Q: How does a binder grip a site where exposed hydrophobic side chains lie among charged groups and bare backbone? The target is a gammaproteobacterial molybdopterin synthase sulfur carrier subunit, and the 69-residue minibinder meets it with two helices.

Target: MKVGFTGALRSSVNGHAQVDAQAGTIRELLSGLVQRYPDLAEHVEQGIAVALDGEIYRDDWSKPIPDGSAVFLLPRIQGG

Starting binder: SEDEILSGQIAYLKQVRARTEGKLREALRNATGSRASRRRIRLLRTDIRRVNTLISQVKGERAAVRARQ

The predicted pose of the binder on its target:
């Protein structure tokens, strides 16, 4: 699948606007991304959200990721 | 190209916003004043703010890409 990033999250993934990844659940996706890009760990700890096929998930990390899904990581918004 | 990737991301984020705004309208229509109802409305408003901020950021990134050409 394609995973989208913007803002501070792009800095954590070598400036990429998107990367390719494979995972069966949101938890697996985040774990795999953090393993590949350790700088993402602090964003995940601070309360990252995941947009999956147009829906935002904050806490349901066991949610399955269908084949061909579009994913975007939403950083915590702190006002600026 | 990076322009095409960023344009697709803007379109995707606008779809997320539209879906979330629909959920907010439904939550407002069904509002009971209860603690759970107020919390759901607050979370949906927060999500819309997150998505609006991200749309602005991706648009800025795309503008920077276009300025380098």
């Amino acid at each position: 699948m394609k995973v989208g990033f913007t803002g501070a999250l792009r800095s954590s993934v070598n400036g990429h606007a998107q990367v390719d990844a494979q995972a069966g659940t949101i938890r697996e996706l985040l774990s795999g991304l953090v393993q590949r890009y350790p700088d993402l760990a602090e964003h995940v700890e601070q309360g990252i959200a995941v947009a999956l096929d147009g829906e935002i998930y904050r806490d349901d990390w066991s949610k399955p990721i269908p084949d061909g899904s579009a994913v975007f990581l939403l950083p915590r918004i702190q006002g600026g | 190209s990076e322009d095409e990737i960023l344009s697709g991301q803007i379109a995707y984020l606008k779809q997320v916003r539209a879906r979330t705004e629909g959920k907010l309208r439904e939550a407002l229509r069904n509002a009971t004043g209860s603690r759970a109802s107020r919390r759901r409305i607050r979370l949906l408003r927060t999500d819309i703010r997150r998505v609006n901020t991200l749309i602005s950021q991706v648009k800025g990134e795309r503008a920077a890409v276009r300025a380098r050409q």

A: It has to cover the greasy patches while satisfying the polar groups around them. Every structure and outcome here comes from a predictive model, not from measurement.

Q: The first step is Gln9Lys, in the binder's first helix. The glutamine hydrogen-bonds to the target's Ala17 backbone and rests on its Phe72. Would this disrupt binding?

A: Yes, binding is predicted to suffer. The model cannot place the mutant with confidence, so its contacts are unknown. A charged amine may be a poor substitute for the neutral amide.

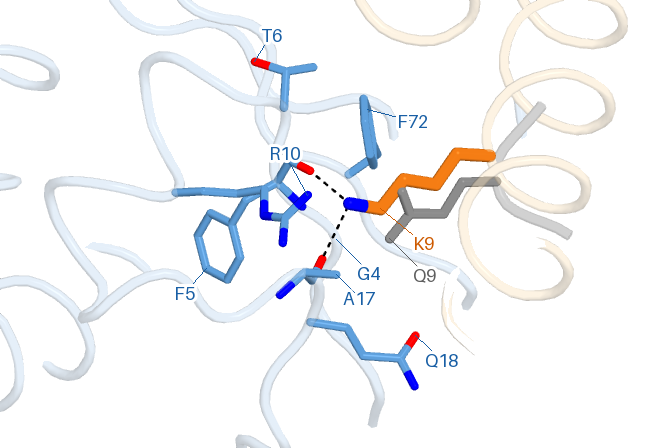
Gln9Lys near target Ala17 and Phe72, with the old side chain gray, the new one orange and target residues blue. In every panel, a dashed line is a polar contact in that particular model; a bond that most other predictions lack is treated as absent in the text.

Q: Binder Glu2 forms a salt bridge with target Arg10. Is Glu2Ala worth synthesizing for tighter binding?

A: Probably not; predicted binding looks unchanged. Alanine makes no lasting contact, and binder Glu61 loses its bond to the target's Gly7 backbone. The bridge seems dispensable, perhaps because Glu61 also pairs with Arg10.

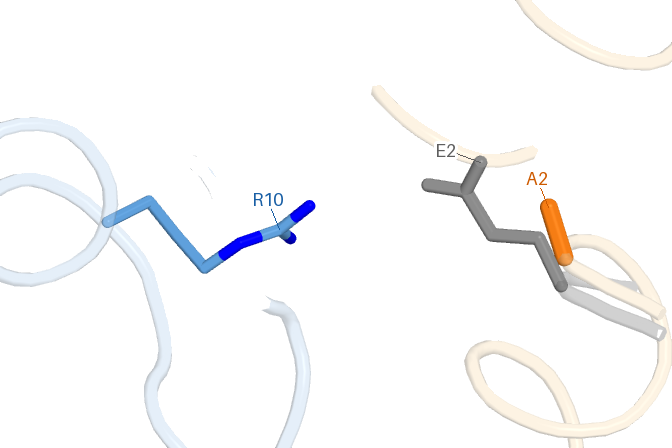
Glu2Ala and target Arg10.

Q: In the second helix, Thr46 has no stable contact and Val58 leans on target Thr6. Is Thr46Asn+Val58Leu worse at binding than the start?

A: No, it is predicted to be better, and becomes the working design. Asn46 stays unengaged, while Leu58 reaches target Phe72 as well as Thr6. Binder Arg50 bonds to the target's Leu74 backbone and no longer crowds its positive Arg58. Leucine's reach may help, but neither mutation is tested alone.

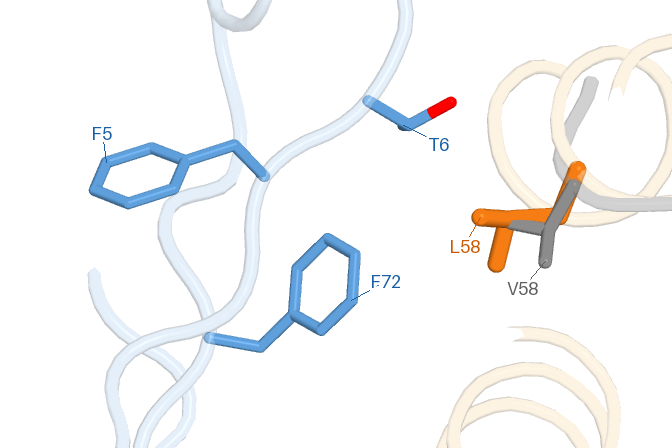
Val58Leu with target Thr6 and Phe72.

Q: Binder Arg45 makes no steady contact. Imagine the working design with only Arg45Lys changed. How would affinity compare?

A: Predicted affinity is roughly unchanged. Lysine keeps the charge and likewise stays off the target.

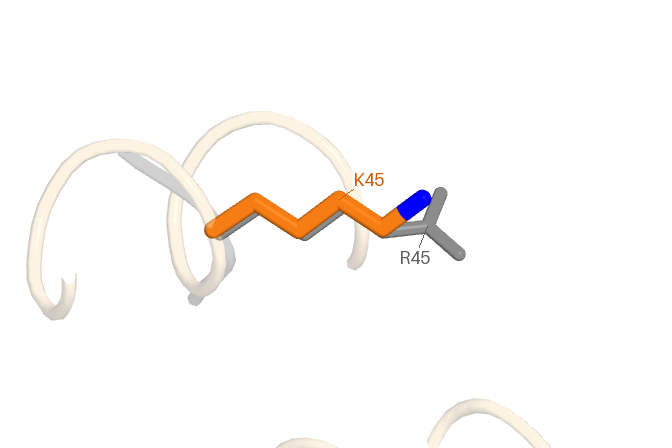
Arg45Lys, with no target residue near enough to draw.

Q: Binder Arg39 also lacks a steady partner. Does Arg39Lys render the binder less effective?

A: No, it is equally effective in the model. Lysine finds no partner either, so the interface probably feels little difference.

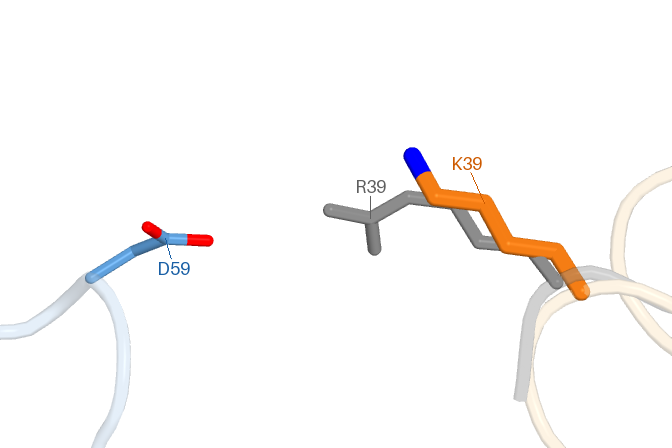
Arg39Lys and target Asp59.

Q: Binder Thr53 touches target Ile77, and Leu58 covers target Thr6 and Phe72. Would Thr53Val+Leu58Ala disrupt binding?

A: No, predicted binding looks undisturbed. Valine still touches Ile77, while alanine gives up its packing and makes a backbone hydrogen bond with Thr6. Either leucine's bulk is inessential or valine compensates. The working design keeps Thr53 and Leu58.

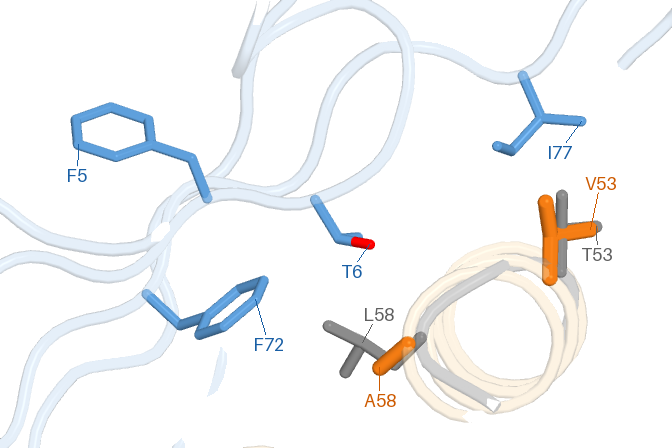
Thr53Val+Leu58Ala with target Thr6, Phe72 and Ile77.

Q: Binder Glu2 pairs with target Arg10. Tyr12 bonds to the target backbone at Ala51, Asp53, Gly54 and Ala70, and lies against Ala51, Ala70 and Phe72. Is Glu2Arg+Tyr12His worth making?

A: No, its predicted binding is weaker. Arg2 puts a positive charge beside Arg10. Histidine nestles against target Ala51, Ala70 and Val71 but keeps only the Gly54 bond, and the second helix loses some contacts. Repulsion and the shorter ring could each contribute.

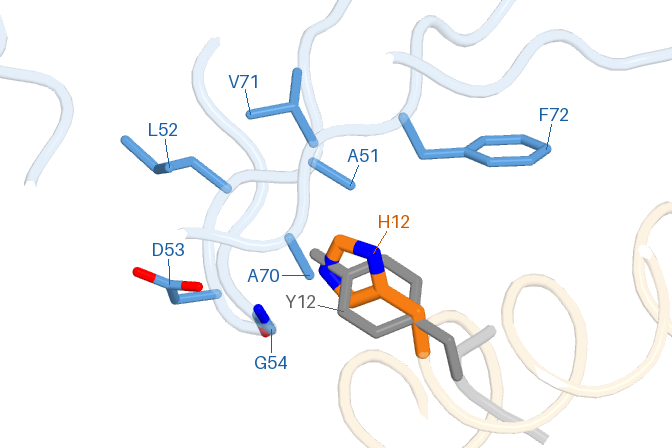
Tyr12His with target Ala51, Gly54, Ala70 and Val71.

Q: Binder Arg19 lies along target Glu55, forms a salt bridge with it and bonds to the Asp53 backbone. Is Arg19Asn worse than the working design?

A: No, they are predicted to be comparable. Asparagine bonds to the target's Gly54 backbone instead. That may offset the loss, or binder Lys23 may be partner enough for Glu55.

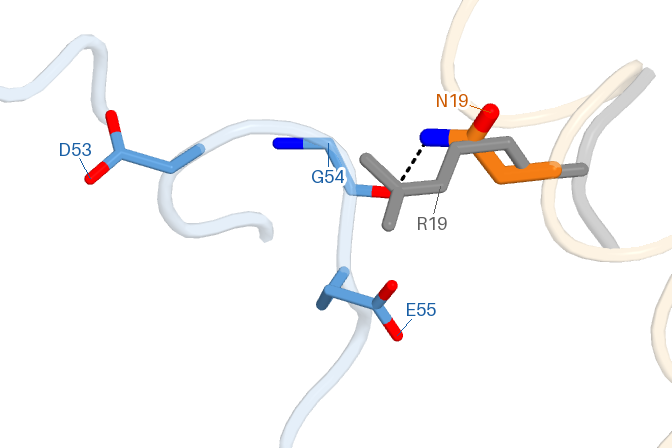
Arg19Asn with target Asp53, Gly54 and Glu55.

Q: Binder Arg50 bonds to the target backbone at Gly47 and Leu74 and lies across Leu74 and Ile77. How would affinity compare with Arg50Glu?

A: It is expected to be lower. Glutamate gains a salt bridge with target Arg58 and still touches Ile77, but the backbone bonds vanish and binder Leu58 leaves target Phe72. Arginine can donate hydrogen bonds to backbone carbonyls and glutamate cannot, which likely outweighs the new charge pair.

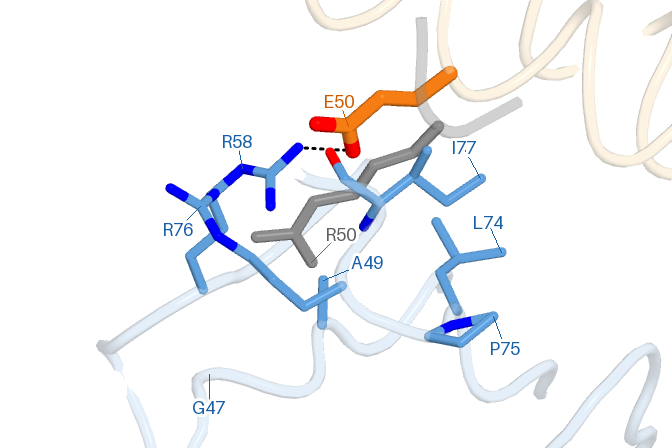
Arg50Glu with target Gly47, Arg58, Leu74 and Ile77.

Q: Besides Arg50's backbone bonds, the binder has Glu61 bonding to target Thr6 and the Gly7 backbone and pairing with Arg10. Does Arg50Met+Glu61Arg make it less effective?

A: Yes, the model rates it less effective. Methionine preserves packing on target Leu74 and Ile77 without the hydrogen bonds, and Arg61 presses against the like-charged Arg10. Both plausibly hurt, though their shares are unknown.

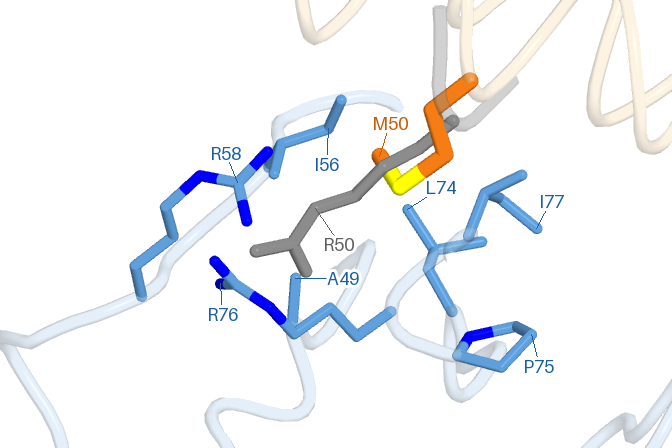
Arg50Met with target Leu74 and Ile77.

Q: Would Glu2Trp, replacing the binder's salt bridge to target Arg10, disrupt binding?

A: Yes, predicted binding drops sharply. Tryptophan settles on target Ala17, binder Ile5 leaves target Gln18, and Arg50 and Glu61 each lose a bond to the target backbone. Since alanine is tolerated here, the likely culprit is a bulky ring shifting the binder.

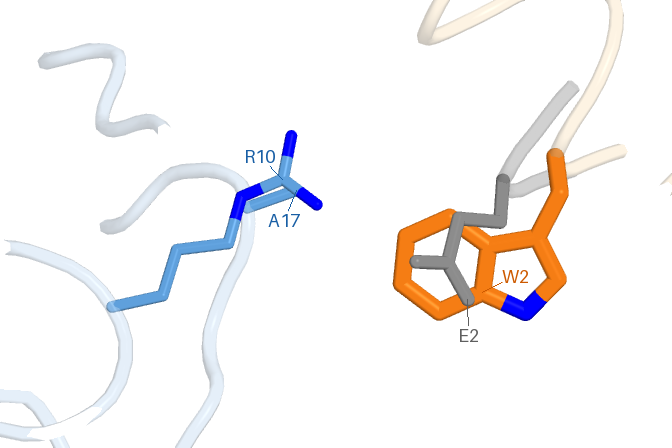
Glu2Trp with target Arg10 and Ala17.

Q: Binder Glu61 engages target Thr6, Gly7 and Arg10. Is Glu61Leu worth synthesizing?

A: No, it is predicted to bind worse. Leucine only grazes Arg10, and binder Leu58 slips off target Phe72. This polar corner seems to need a carboxylate's hydrogen-bond acceptors and negative charge.

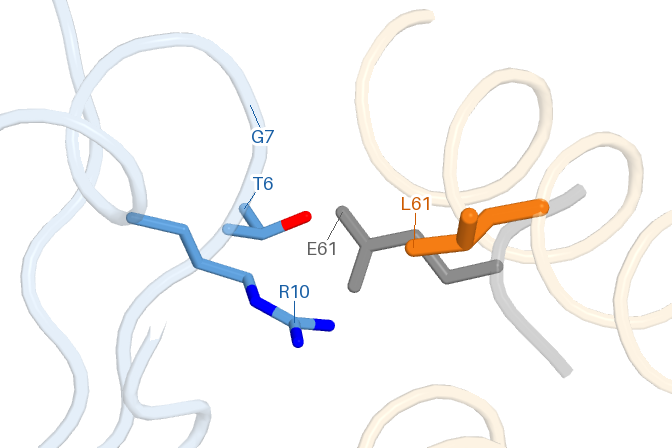
Glu61Leu with target Thr6, Gly7 and Arg10.

Q: Binder Lys23 forms a salt bridge with target Glu55. Is Lys23Arg worse than the working design?

A: No, the two are comparable in the model. Arginine makes the same bridge, so either positive side chain appears to serve.

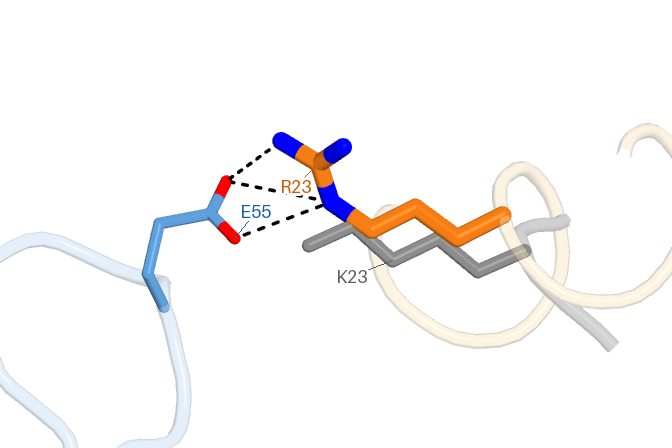
Lys23Arg and target Glu55.

Q: Binder Val16 sits on target Gly54 and Ile56, and Thr53 on target Ile77. Imagine Val16Ile+Thr53Ala. How would affinity compare?

A: Predicted affinity is lower. Alanine still touches Ile77. Isoleucine extends to target Ala51, while binder Tyr12 loses its packing there and its bond to Gly54. The added methyl may crowd the tyrosine, but Thr53Ala could share the blame.

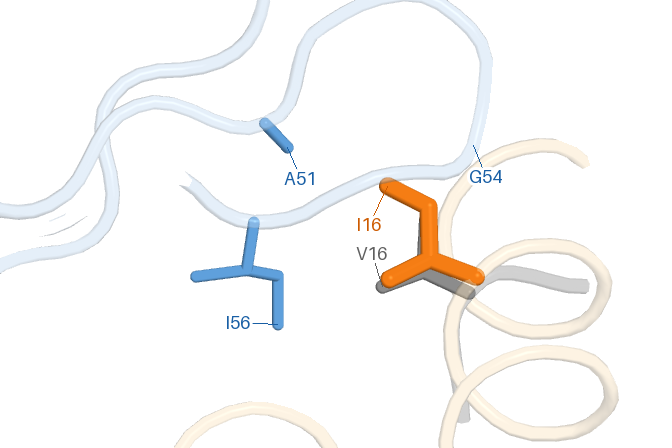
Val16Ile with target Ala51, Gly54 and Ile56.

Q: Binder Leu54 rests against target Thr6, Leu74 and Pro75. Does Leu54Ala render the binder less effective?

A: No, it is predicted to be far more effective, and becomes the working design. Alanine merely brushes target Thr6, Phe72 and Leu74, but its neighbours gain contacts: binder Arg49 with target Ile77, Arg50 with Ala49, and Gln57 with Thr6. Binder Tyr12 does lose hold of target Ala51. Leucine probably acts as a wedge, and removing it lets the second helix settle.

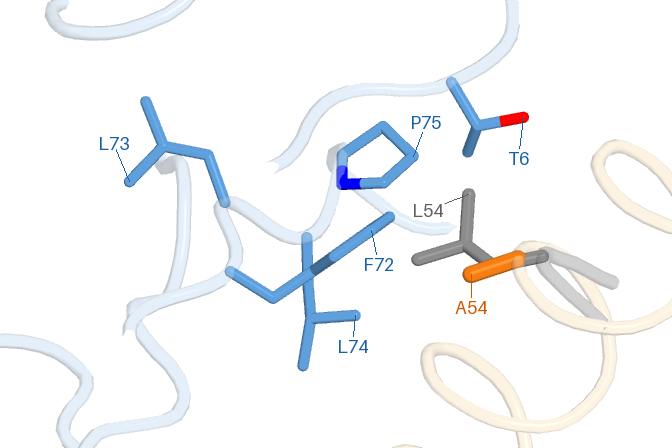
Leu54Ala with target Thr6, Phe72, Leu74 and Pro75.

Q: Binder Tyr12 now bonds to the target backbone at Asp53, Gly54 and Ala70. Binder Asp47 touches target Ile56 and pairs with Arg58. Would Tyr12Lys+Asp47Glu disrupt binding?

A: Yes, severely, by this prediction. Lysine lies on target Ala70 and Phe72 without the backbone bonds, and the longer glutamate keeps Ile56 but misses Arg58. Binder Glu2, Arg49 and Gln57 also lose contacts. Both sites may depend on exact geometry, though their effects cannot be separated.

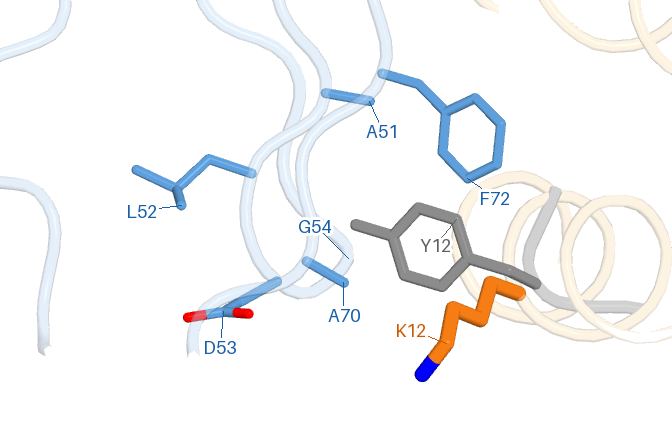
Tyr12Lys with target Asp53, Gly54, Ala70 and Phe72.

Q: Binder Arg19 still lies along target Glu55 and pairs with its charge. Is Arg19Tyr worth making?

A: Probably not; modelled binding is about the same. Tyrosine keeps the packing without the salt bridge. As with asparagine, the charge seems optional here.

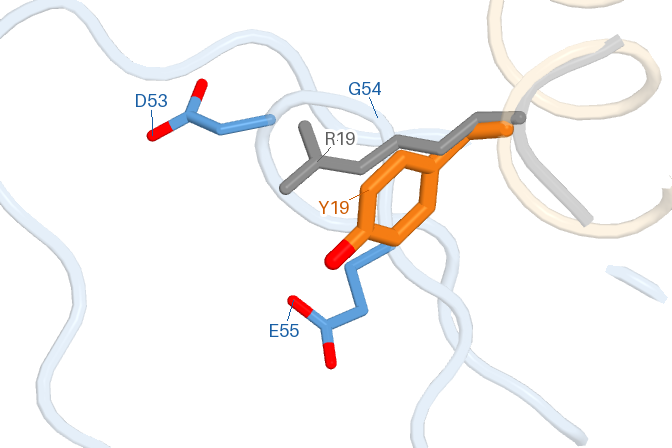
Arg19Tyr with target Gly54 and Glu55.

Q: Binder Gln57 touches target Thr6. Leu58 makes a backbone hydrogen bond with that threonine and covers both it and Phe72. Is Gln57Met+Leu58Asn worse than the working design?

A: Yes, it is predicted to be worse. Methionine shifts to target Gly7, and asparagine bonds to Thr6 but abandons Phe72. Binder Arg50 loses a bond to the target's Pro75 backbone, and Glu61 its packing on Thr6. Alanine at 58 is tolerated in an earlier pair, so lost bulk alone may not explain this; the added polarity or the methionine could matter.

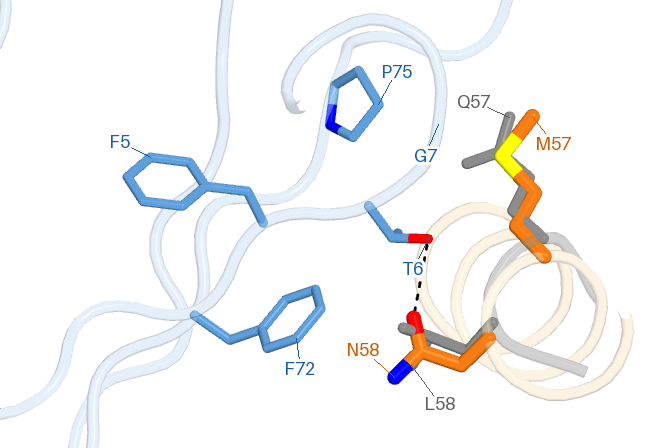
Gln57Met+Leu58Asn with target Thr6, Gly7 and Phe72.

Q: Which design comes out best overall?

A: The one carrying Thr46Asn+Leu54Ala+Val58Leu. It is predicted to bind far better than the start, with a confidently modelled interface.

Final binder: SEDEILSGQIAYLKQVRARTEGKLREALRNATGSRASRRRIRLLRNDIRRVNTAISQLKGERAAVRARQ

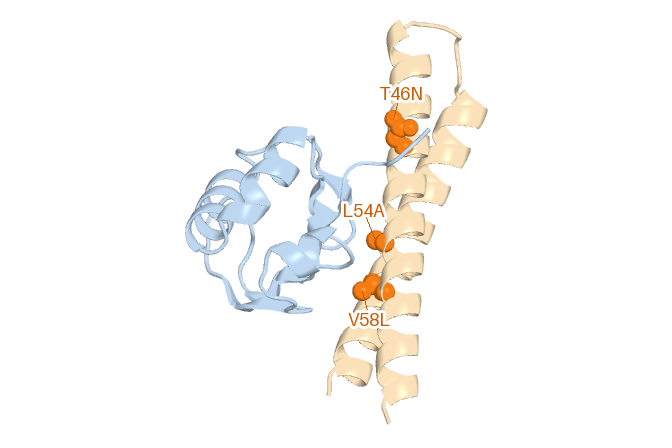
The final complex, with the target pale blue, the binder pale orange and side chains that differ from the start as orange spheres.

Q: What does this target want from a binder?

A: The predictions favor polar side chains that reach its exposed backbone: binder Gln9 at target Ala17, Tyr12 at Asp53, Gly54 and Ala70, and Arg50 at Gly47 and Pro75. They also favor Glu61 beside target Thr6, Gly7 and Arg10. The case for Tyr12 rests on paired mutations, as does that for Asp47 facing target Arg58.

Between these anchors, the model prefers a close fit. A small residue at binder position 54 gives the clearest gain, while Leu13, Val16 and Leu58 supply nonpolar cover for the target's Phe72, Leu74 and Ile56. Binder positions 19, 23, 39 and 45 accept the replacements tried, with no predicted benefit.

The predictions argue against a bulky ring at binder position 2, lysine at 9, leucine at 54 or 61, and probably positive charges facing target Arg10. They also warn against trading backbone hydrogen bonds for a salt bridge.